The binder in this run covers a mostly helical patch of SycN, a type III secretion chaperone from Chitinimonas. The patch takes in a short loop and parts of the neighbouring strands, and it mixes hydrophobic side chains with polar and charged ones.

Target sequence: MSWSAQTLSDFGRQMGMEDLSFNHNGVARFDFADGGSMGIELKSEVVLIYLIRPLGYHGETARQKALRLADRRQGWSMPIQVGCMGANKLIFLTRLPERSFTLPALEEALDLLNRLHQMAQDGR

Starting design, a 116-residue nanobody (VHH): QVQLQESGGGLVQAGGSLRLSCVASGRTFSNSYKVWFRQAPGKERKFVAAIYFGMISYAESVKGRFTISRDNAKNTVHLQMNSLKPEDTAVYYCHSGTGRHGDDYWGKGTQVTVSS

Predicted structure:
Amino acid sequence: MSWSAQTLSDFGRQMGMEDLSFNHNGVARFDFADGGSMGIELKSEVVLIYLIRPLGYHGETARQKALRLADRRQGWSMPIQVGCMGANKLIFLTRLPERSFTLPALEEALDLLNRLHQMAQDGR
Amino acid sequence: QVQLQESGGGLVQAGGSLRLSCVASGRTFSNSYKVWFRQAPGKERKFVAAIYFGMISYAESVKGRFTISRDNAKNTVHLQMNSLKPEDTAVYYCHSGTGRHGDDYWGKGTQVTVSS
């Protein structure tokens, strides 16, 4: 079992999911009931981690805030990229070197991505 | 510092229902995972159900009978337990982590007793 496969397995065991693994394309993806999703993708020497959420009624404002939040000057602990998935979903993505892909690092990444979504869509 | 408080346990006859609640206080971790475990006398603590963002999982023994849900506005996680059986008798614990090793929080537990 590779280092990345072990980390994903550990994450699964923590959540009560036995035998969680990447598919043949190196992807582990989890769709949510609200239309959002979470994904982990093995690339060459990095692991991509992303969180996708549906945009609410104020999606245009959320997209503009998301661009500002992804600005490198914000000083986040990990590099942040932002995008749109079609007309109605927002994605925040980060990456880790494969050697840095540990359970604590995965959970820190997901925490940050979720906070970014909250900040983008709490536009008050 | 996060503090977890379970409630909703009690004595119920087989076939009955109970709803457990776990309220987190102190620093709020709305994106942290919440897990229910249970421990029967003389046995090891066993996984029951988990919720993390939109991910939900259940132990096989409770699928279809128990439902986990989250109320982020009240920082509360619920476990709806239907069709209860005597083997569900245990102390039920709420568990939460912040994604850091060593930052594990546990409630004191709530007793569920199912009589036949």

Residues are numbered sequentially along each chain, not by an antibody scheme. All structures and changes in binding here are computed from predicted interfaces, not measured. Each design is built on the best one so far, the incumbent, and compared with it. Substitutions are always in the binder.

## Position 30

What does S30R, a long, positive side chain in CDR1, do to the starting design?

Result: The design is expected to bind about as well as the start, which remains the incumbent. Neither has a reliably predicted pose, so there are no contacts to interpret.

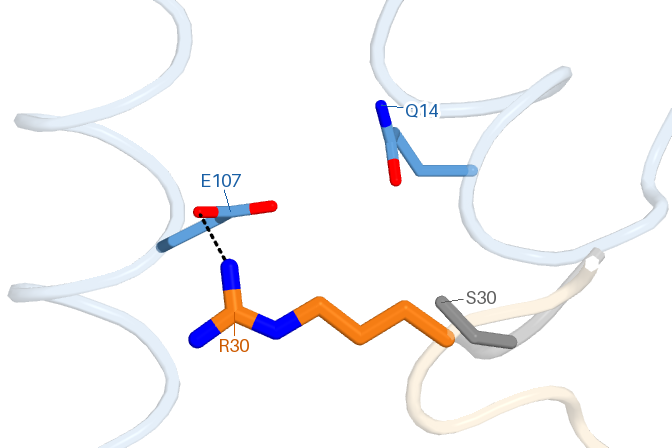
S30R near target Q14 and E107, with the old binder laid onto the new pose, the old side chain in gray, the new one in orange and target residues in blue. Here and below, any dashes link polar atoms that lie close in one sampled model; the text counts only contacts that most of the models share.

## Position 51

How does I51W, which puts a bulky ring in CDR2, compare?

Result: Predicted binding is essentially unchanged, and the start stays. The binder's placement on the target is still uncertain.

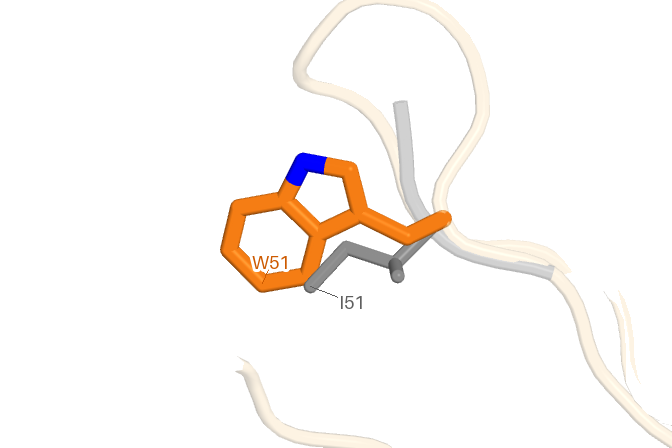
I51W, with the old binder laid onto the new pose and no target residue close enough to draw.

## Serine at 53

What happens when F53S trades a CDR2 ring for a small hydroxyl side chain?

Result: This design is expected to be a weaker binder and is dropped. With both poses uncertain, the loss cannot be traced to any contact.

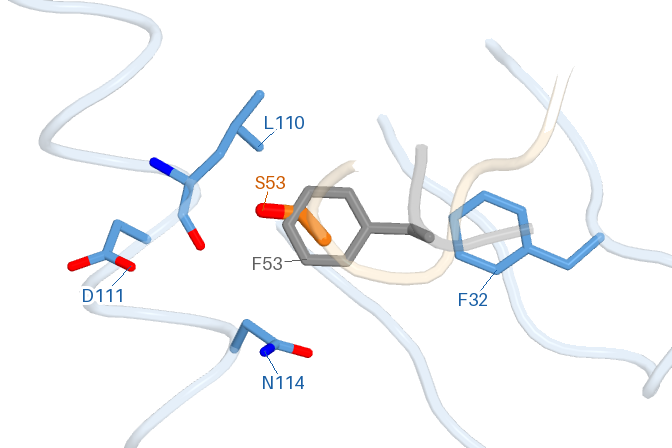
F53S with target F32, L110, D111 and N114.

## Tyrosine at 53

And F53Y, which keeps the ring and adds a hydroxyl?

Result: No real change in binding is expected, so the start holds. Again, the pose is too doubtful to show what the side chain touches.

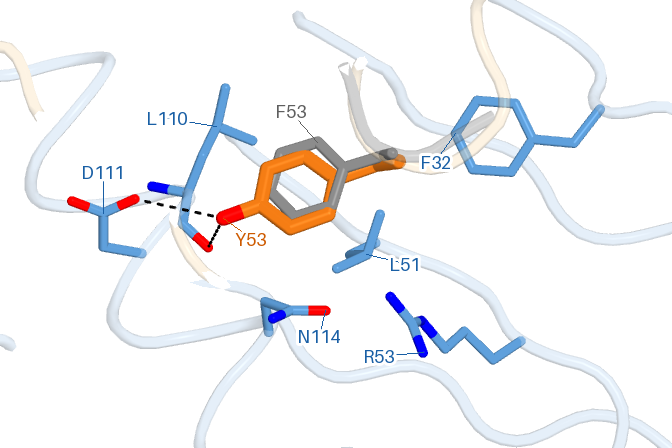
F53Y with target F32, L51, R53, L110, D111 and N114.

## Alanine at 99

What comes of adding a single methyl group to CDR3 with G99A?

Result: The design is expected to be a much stronger binder and becomes the incumbent. Where the glycine version had no dependable pose, A99 now rests against target L103 and P104, and its backbone hydrogen-bonds to target E107.

A methyl group suits those nonpolar neighbours. Alanine also allows fewer backbone conformations than glycine, which may help hold the loop in place.

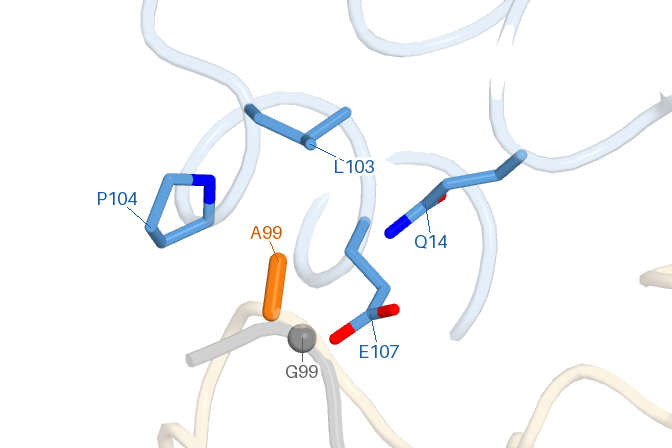
G99A near target Q14, L103, P104 and E107, with the old binder laid onto the new pose.

## Positions 33 and 53

How do Y33H in CDR1 and F53W in CDR2 fare together?

Result: A weaker binder is expected, and the G99A incumbent stays. Like the tyrosine, H33 lies against target Q14. F53 touched target E107, L110 and D111, whereas W53 touches D111 and N114 and hydrogen-bonds to D111.

The pose shifts, costing binder Y52 its hydrogen bond to target E107 and binder S57 its contact with target M15. The larger ring may be displacing the binder, but the two substitutions cannot be separated.

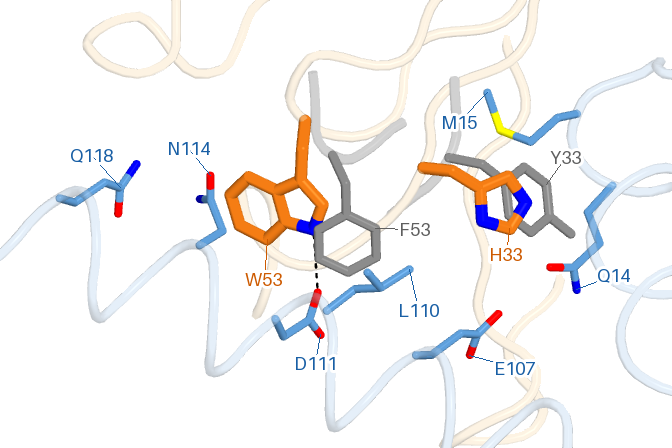
Y33H and F53W with target Q14, M15, E107, L110, D111, N114 and Q118.

## Tyrosine at 100

What is the effect of R100Y, an aromatic ring in place of a CDR3 arginine?

Result: The design is expected to be a weaker binder, so R100 stays. Both residues touch target E108 and make a backbone hydrogen bond to E107, but only arginine forms a salt bridge with D111.

A neutral ring is probably a poorer partner for these three acidic residues. Binder Y52, F53 and S57 also lose contacts, although F53 gains one with target N114.

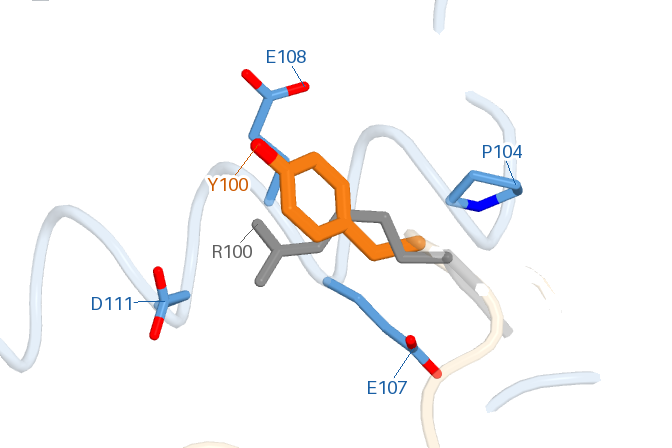
R100Y with target P104, E107, E108 and D111.

## Positions 31 and 98

What about N31Y in CDR1 combined with T98N in CDR3?

Result: The pair is expected to make a weaker binder and is set aside. N31 sat against target D111, while Y31 reaches R115 and Q118 and hydrogen-bonds to the latter. T98 only grazed target E107, and N98 grazes E107 and D111.

Binder Y33, Y52 and F53 pick up contacts, but Y52 loses its hydrogen bond to target E107 and F53 leaves E107 and D111. Those losses may outweigh the gains, and either substitution could be responsible.

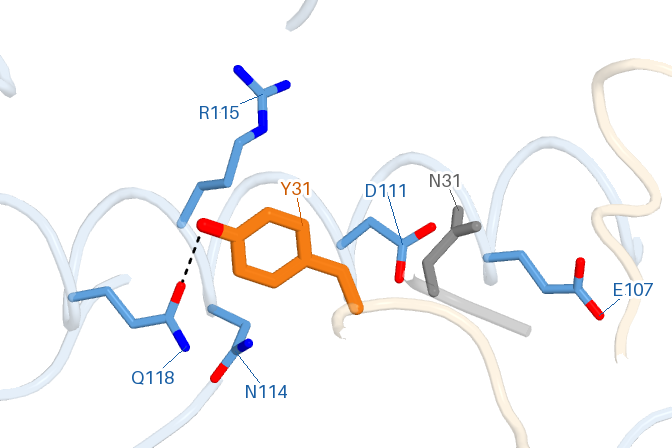
N31Y with target E107, D111, N114, R115 and Q118.

## Positions 33 and 52

How does Y33H behave alongside Y52I in CDR2?

Result: This combination is expected to be a weaker binder, leaving the incumbent in place. Y52 lay against target F11, M15 and E107 and hydrogen-bonded to E107, whereas I52 touches only M17. Position 33 moves from target Q14 to M15.

The binder shifts and finds new contacts, including a backbone hydrogen bond from its I56 to target A33. However, binder F47 and A50 leave target M15, and binder M55 leaves target F11. Disrupting this hydrophobic cluster is a plausible cost, though neither substitution is tested alone.

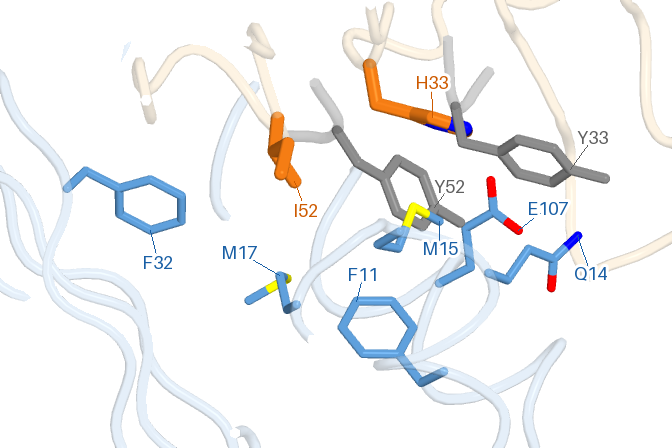
Y33H and Y52I with target F11, Q14, M15, M17, F32 and E107.

## Histidine at 100

What does R100H, a shorter, polar ring, do in CDR3?

Result: The expectation is a weaker binder, and arginine is kept. H100 retains the backbone hydrogen bond to target E107 and the contact with E108, but the salt bridge to D111 disappears.

Histidine is mostly uncharged at neutral pH. Since tyrosine loses the same salt bridge, arginine's charge and reach are the likely explanation for both outcomes.

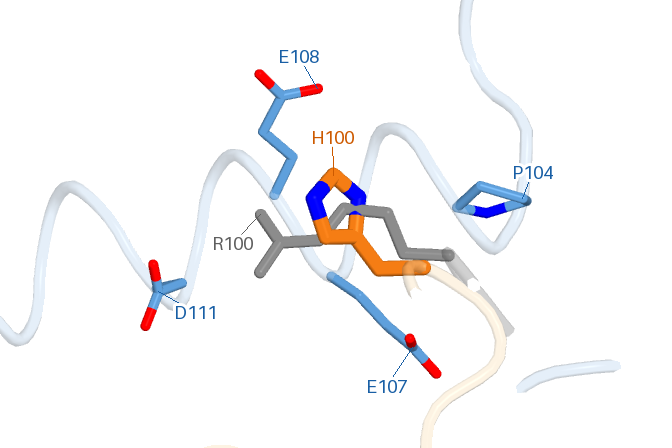
R100H with target P104, E107, E108 and D111.

## Histidine at 53

What changes when F53H puts a smaller, polar ring in CDR2?

Result: A much stronger binder is expected, and this design takes over as the incumbent. F53 rested on target E107, L110 and D111. H53 keeps L110 and D111, adds N114, and hydrogen-bonds to D111, while its backbone hydrogen-bonds to the target's R53.

Binder Y33 gains contacts with target F11 and M15 and a hydrogen bond to E107, as binder Y52 loses its own. Tryptophan also bonded to D111, in a design predicted to be weaker, so that bond may not be the whole story. The compact ring may let the surrounding loops seat better.

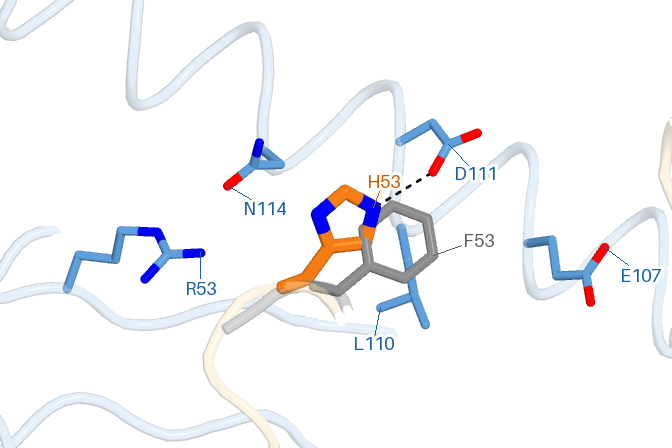
F53H with target R53, E107, L110, D111 and N114.

## Position 57

What follows when S57G removes a small CDR2 side chain?

Result: The design is expected to be a weaker binder, so serine remains. S57 hydrogen-bonds to the backbone of target M15 and nestles against M15 and M17. Glycine has no hydroxyl and only brushes the two methionines, suggesting that serine provides a useful polar anchor beside them.

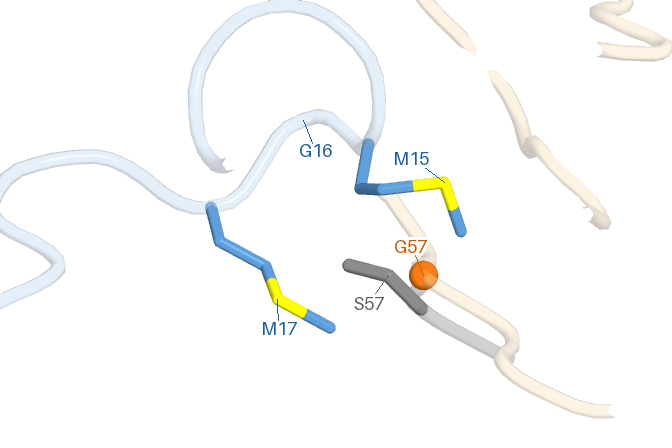
S57G with target M15, G16 and M17.

## Lysine at 99

How does A99K, with its long, charged side chain, compare?

Result: Binding is expected to stay about level, and the incumbent keeps A99. K99 preserves the contact with target L103 and the backbone hydrogen bond to E107, loses P104, and forms no salt bridge. The position seems to benefit from having a side chain, with little to gain from extra length or charge.

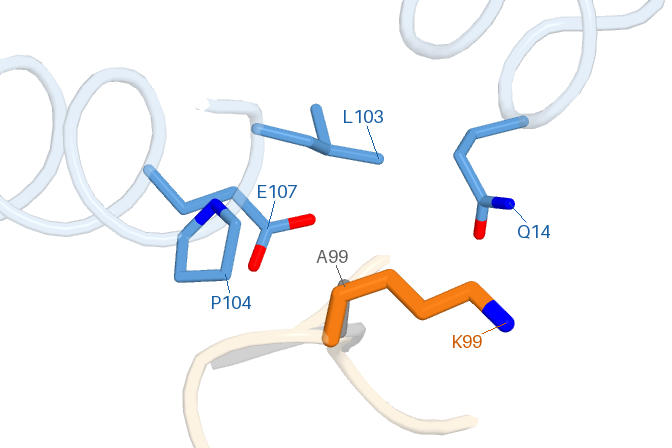
A99K with target Q14, L103, P104 and E107.

## Positions 53 and 55

What do H53V and M55L do together in CDR2?

Result: The design is expected to be a stronger binder and is the new incumbent. V53 keeps the backbone hydrogen bond to target R53 and the contact with N114, but gives up L110 and D111. L55 retains methionine's contacts with target F11, M15, M17 and F30 and adds F32.

Binder Y52 loses a hydrogen bond to target D111, while binder N31 gains hydrogen bonds to D111 and N114, and R100 packs against D111. Branched leucine may fill the hydrophobic patch better, and valine may leave room for N31, but neither can be credited alone.

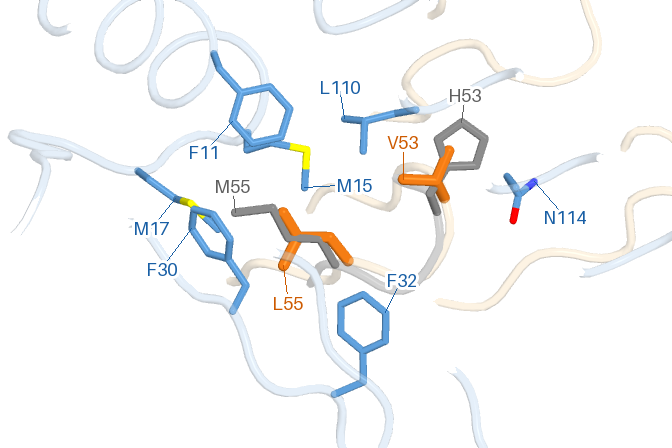
H53V and M55L with target F11, M15, M17, F30, F32, L110 and N114.

## Serine at 98

What is the effect of removing a methyl group from CDR3 with T98S?

Result: The two designs are expected to bind similarly, and T98 stays. Threonine leans on target E107, while serine hydrogen-bonds to it. Binder R100 loses its packing against target D111, so the gain and losses may simply cancel.

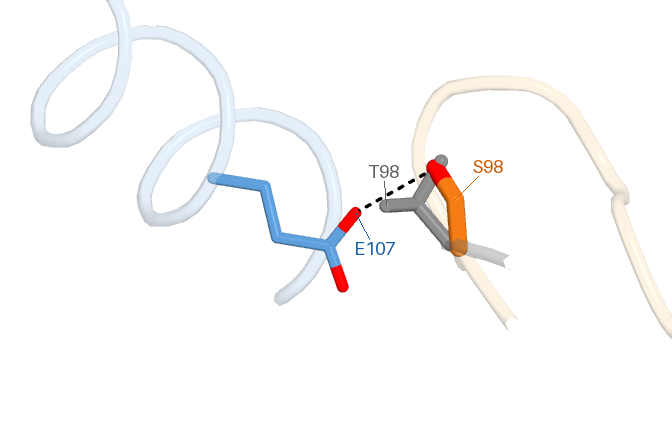
T98S with target E107.

## Threonine at 31

What happens when N31T swaps a CDR1 amide for a hydroxyl?

Result: Predicted binding hardly moves, and the incumbent stands. T31 still touches and hydrogen-bonds to target D111, but lacks asparagine's bond to N114. That second bond appears dispensable.

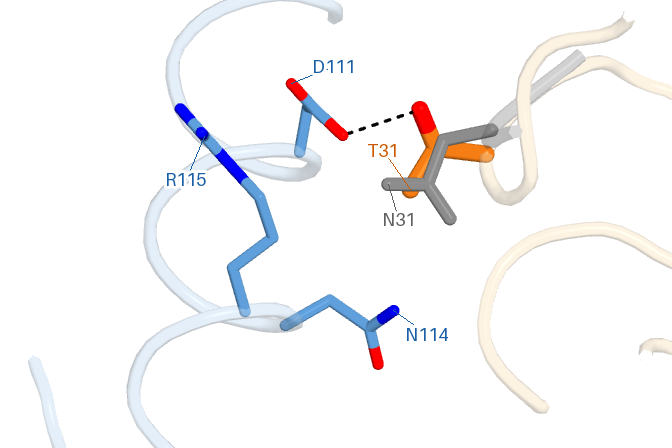
N31T with target D111, N114 and R115.

## What the predictions favor

The best design carries G99A, M55L and valine in place of the original F53. It has a confidently predicted interface and is expected to be a much stronger binder than the start.

Final design: QVQLQESGGGLVQAGGSLRLSCVASGRTFSNSYKVWFRQAPGKERKFVAAIYVGLISYAESVKGRFTISRDNAKNTVHLQMNSLKPEDTAVYYCHSGTARHGDDYWGKGTQVTVSS

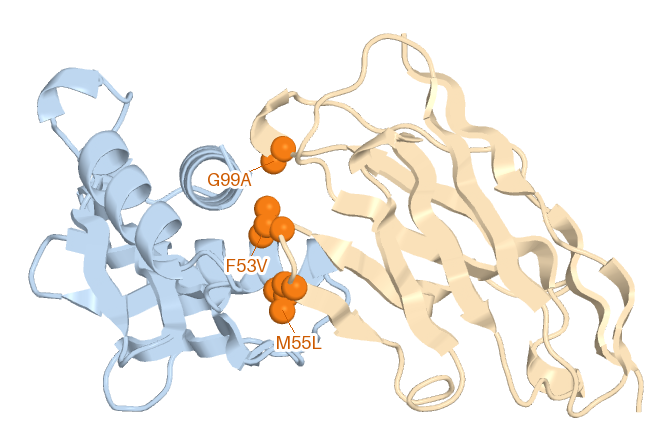
The final complex, with the target in pale blue, the binder in pale orange and side chains that differ from the start as orange spheres.

On the target's hydrophobic patch of F11, M15, M17, F30 and F32, the predictions favor aromatic and aliphatic cover. Binder Y33, Y52 and L55 supply much of it, helped by A50 and framework F47, while S57 offers a hydroxyl to the backbone of target M15.

Along the target's acidic helix, they favor a positive charge and hydrogen-bond donors. Binder R100 pairs with target D111, binder Y33 bonds to E107, and either asparagine or threonine at 31 bonds to D111. Binder position 99 needs only a methyl group against target L103 and P104. At binder position 53, the favored designs have histidine, or valine alongside L55, each with a backbone hydrogen bond to target R53.

The predictions argue against glycine at binder positions 57 and 99, tyrosine or histidine at 100 and, less certainly, serine at 53. Y33H, F53W, Y52I, N31Y and T98N also deserve caution, although each appears only as half of a pair predicted to weaken binding.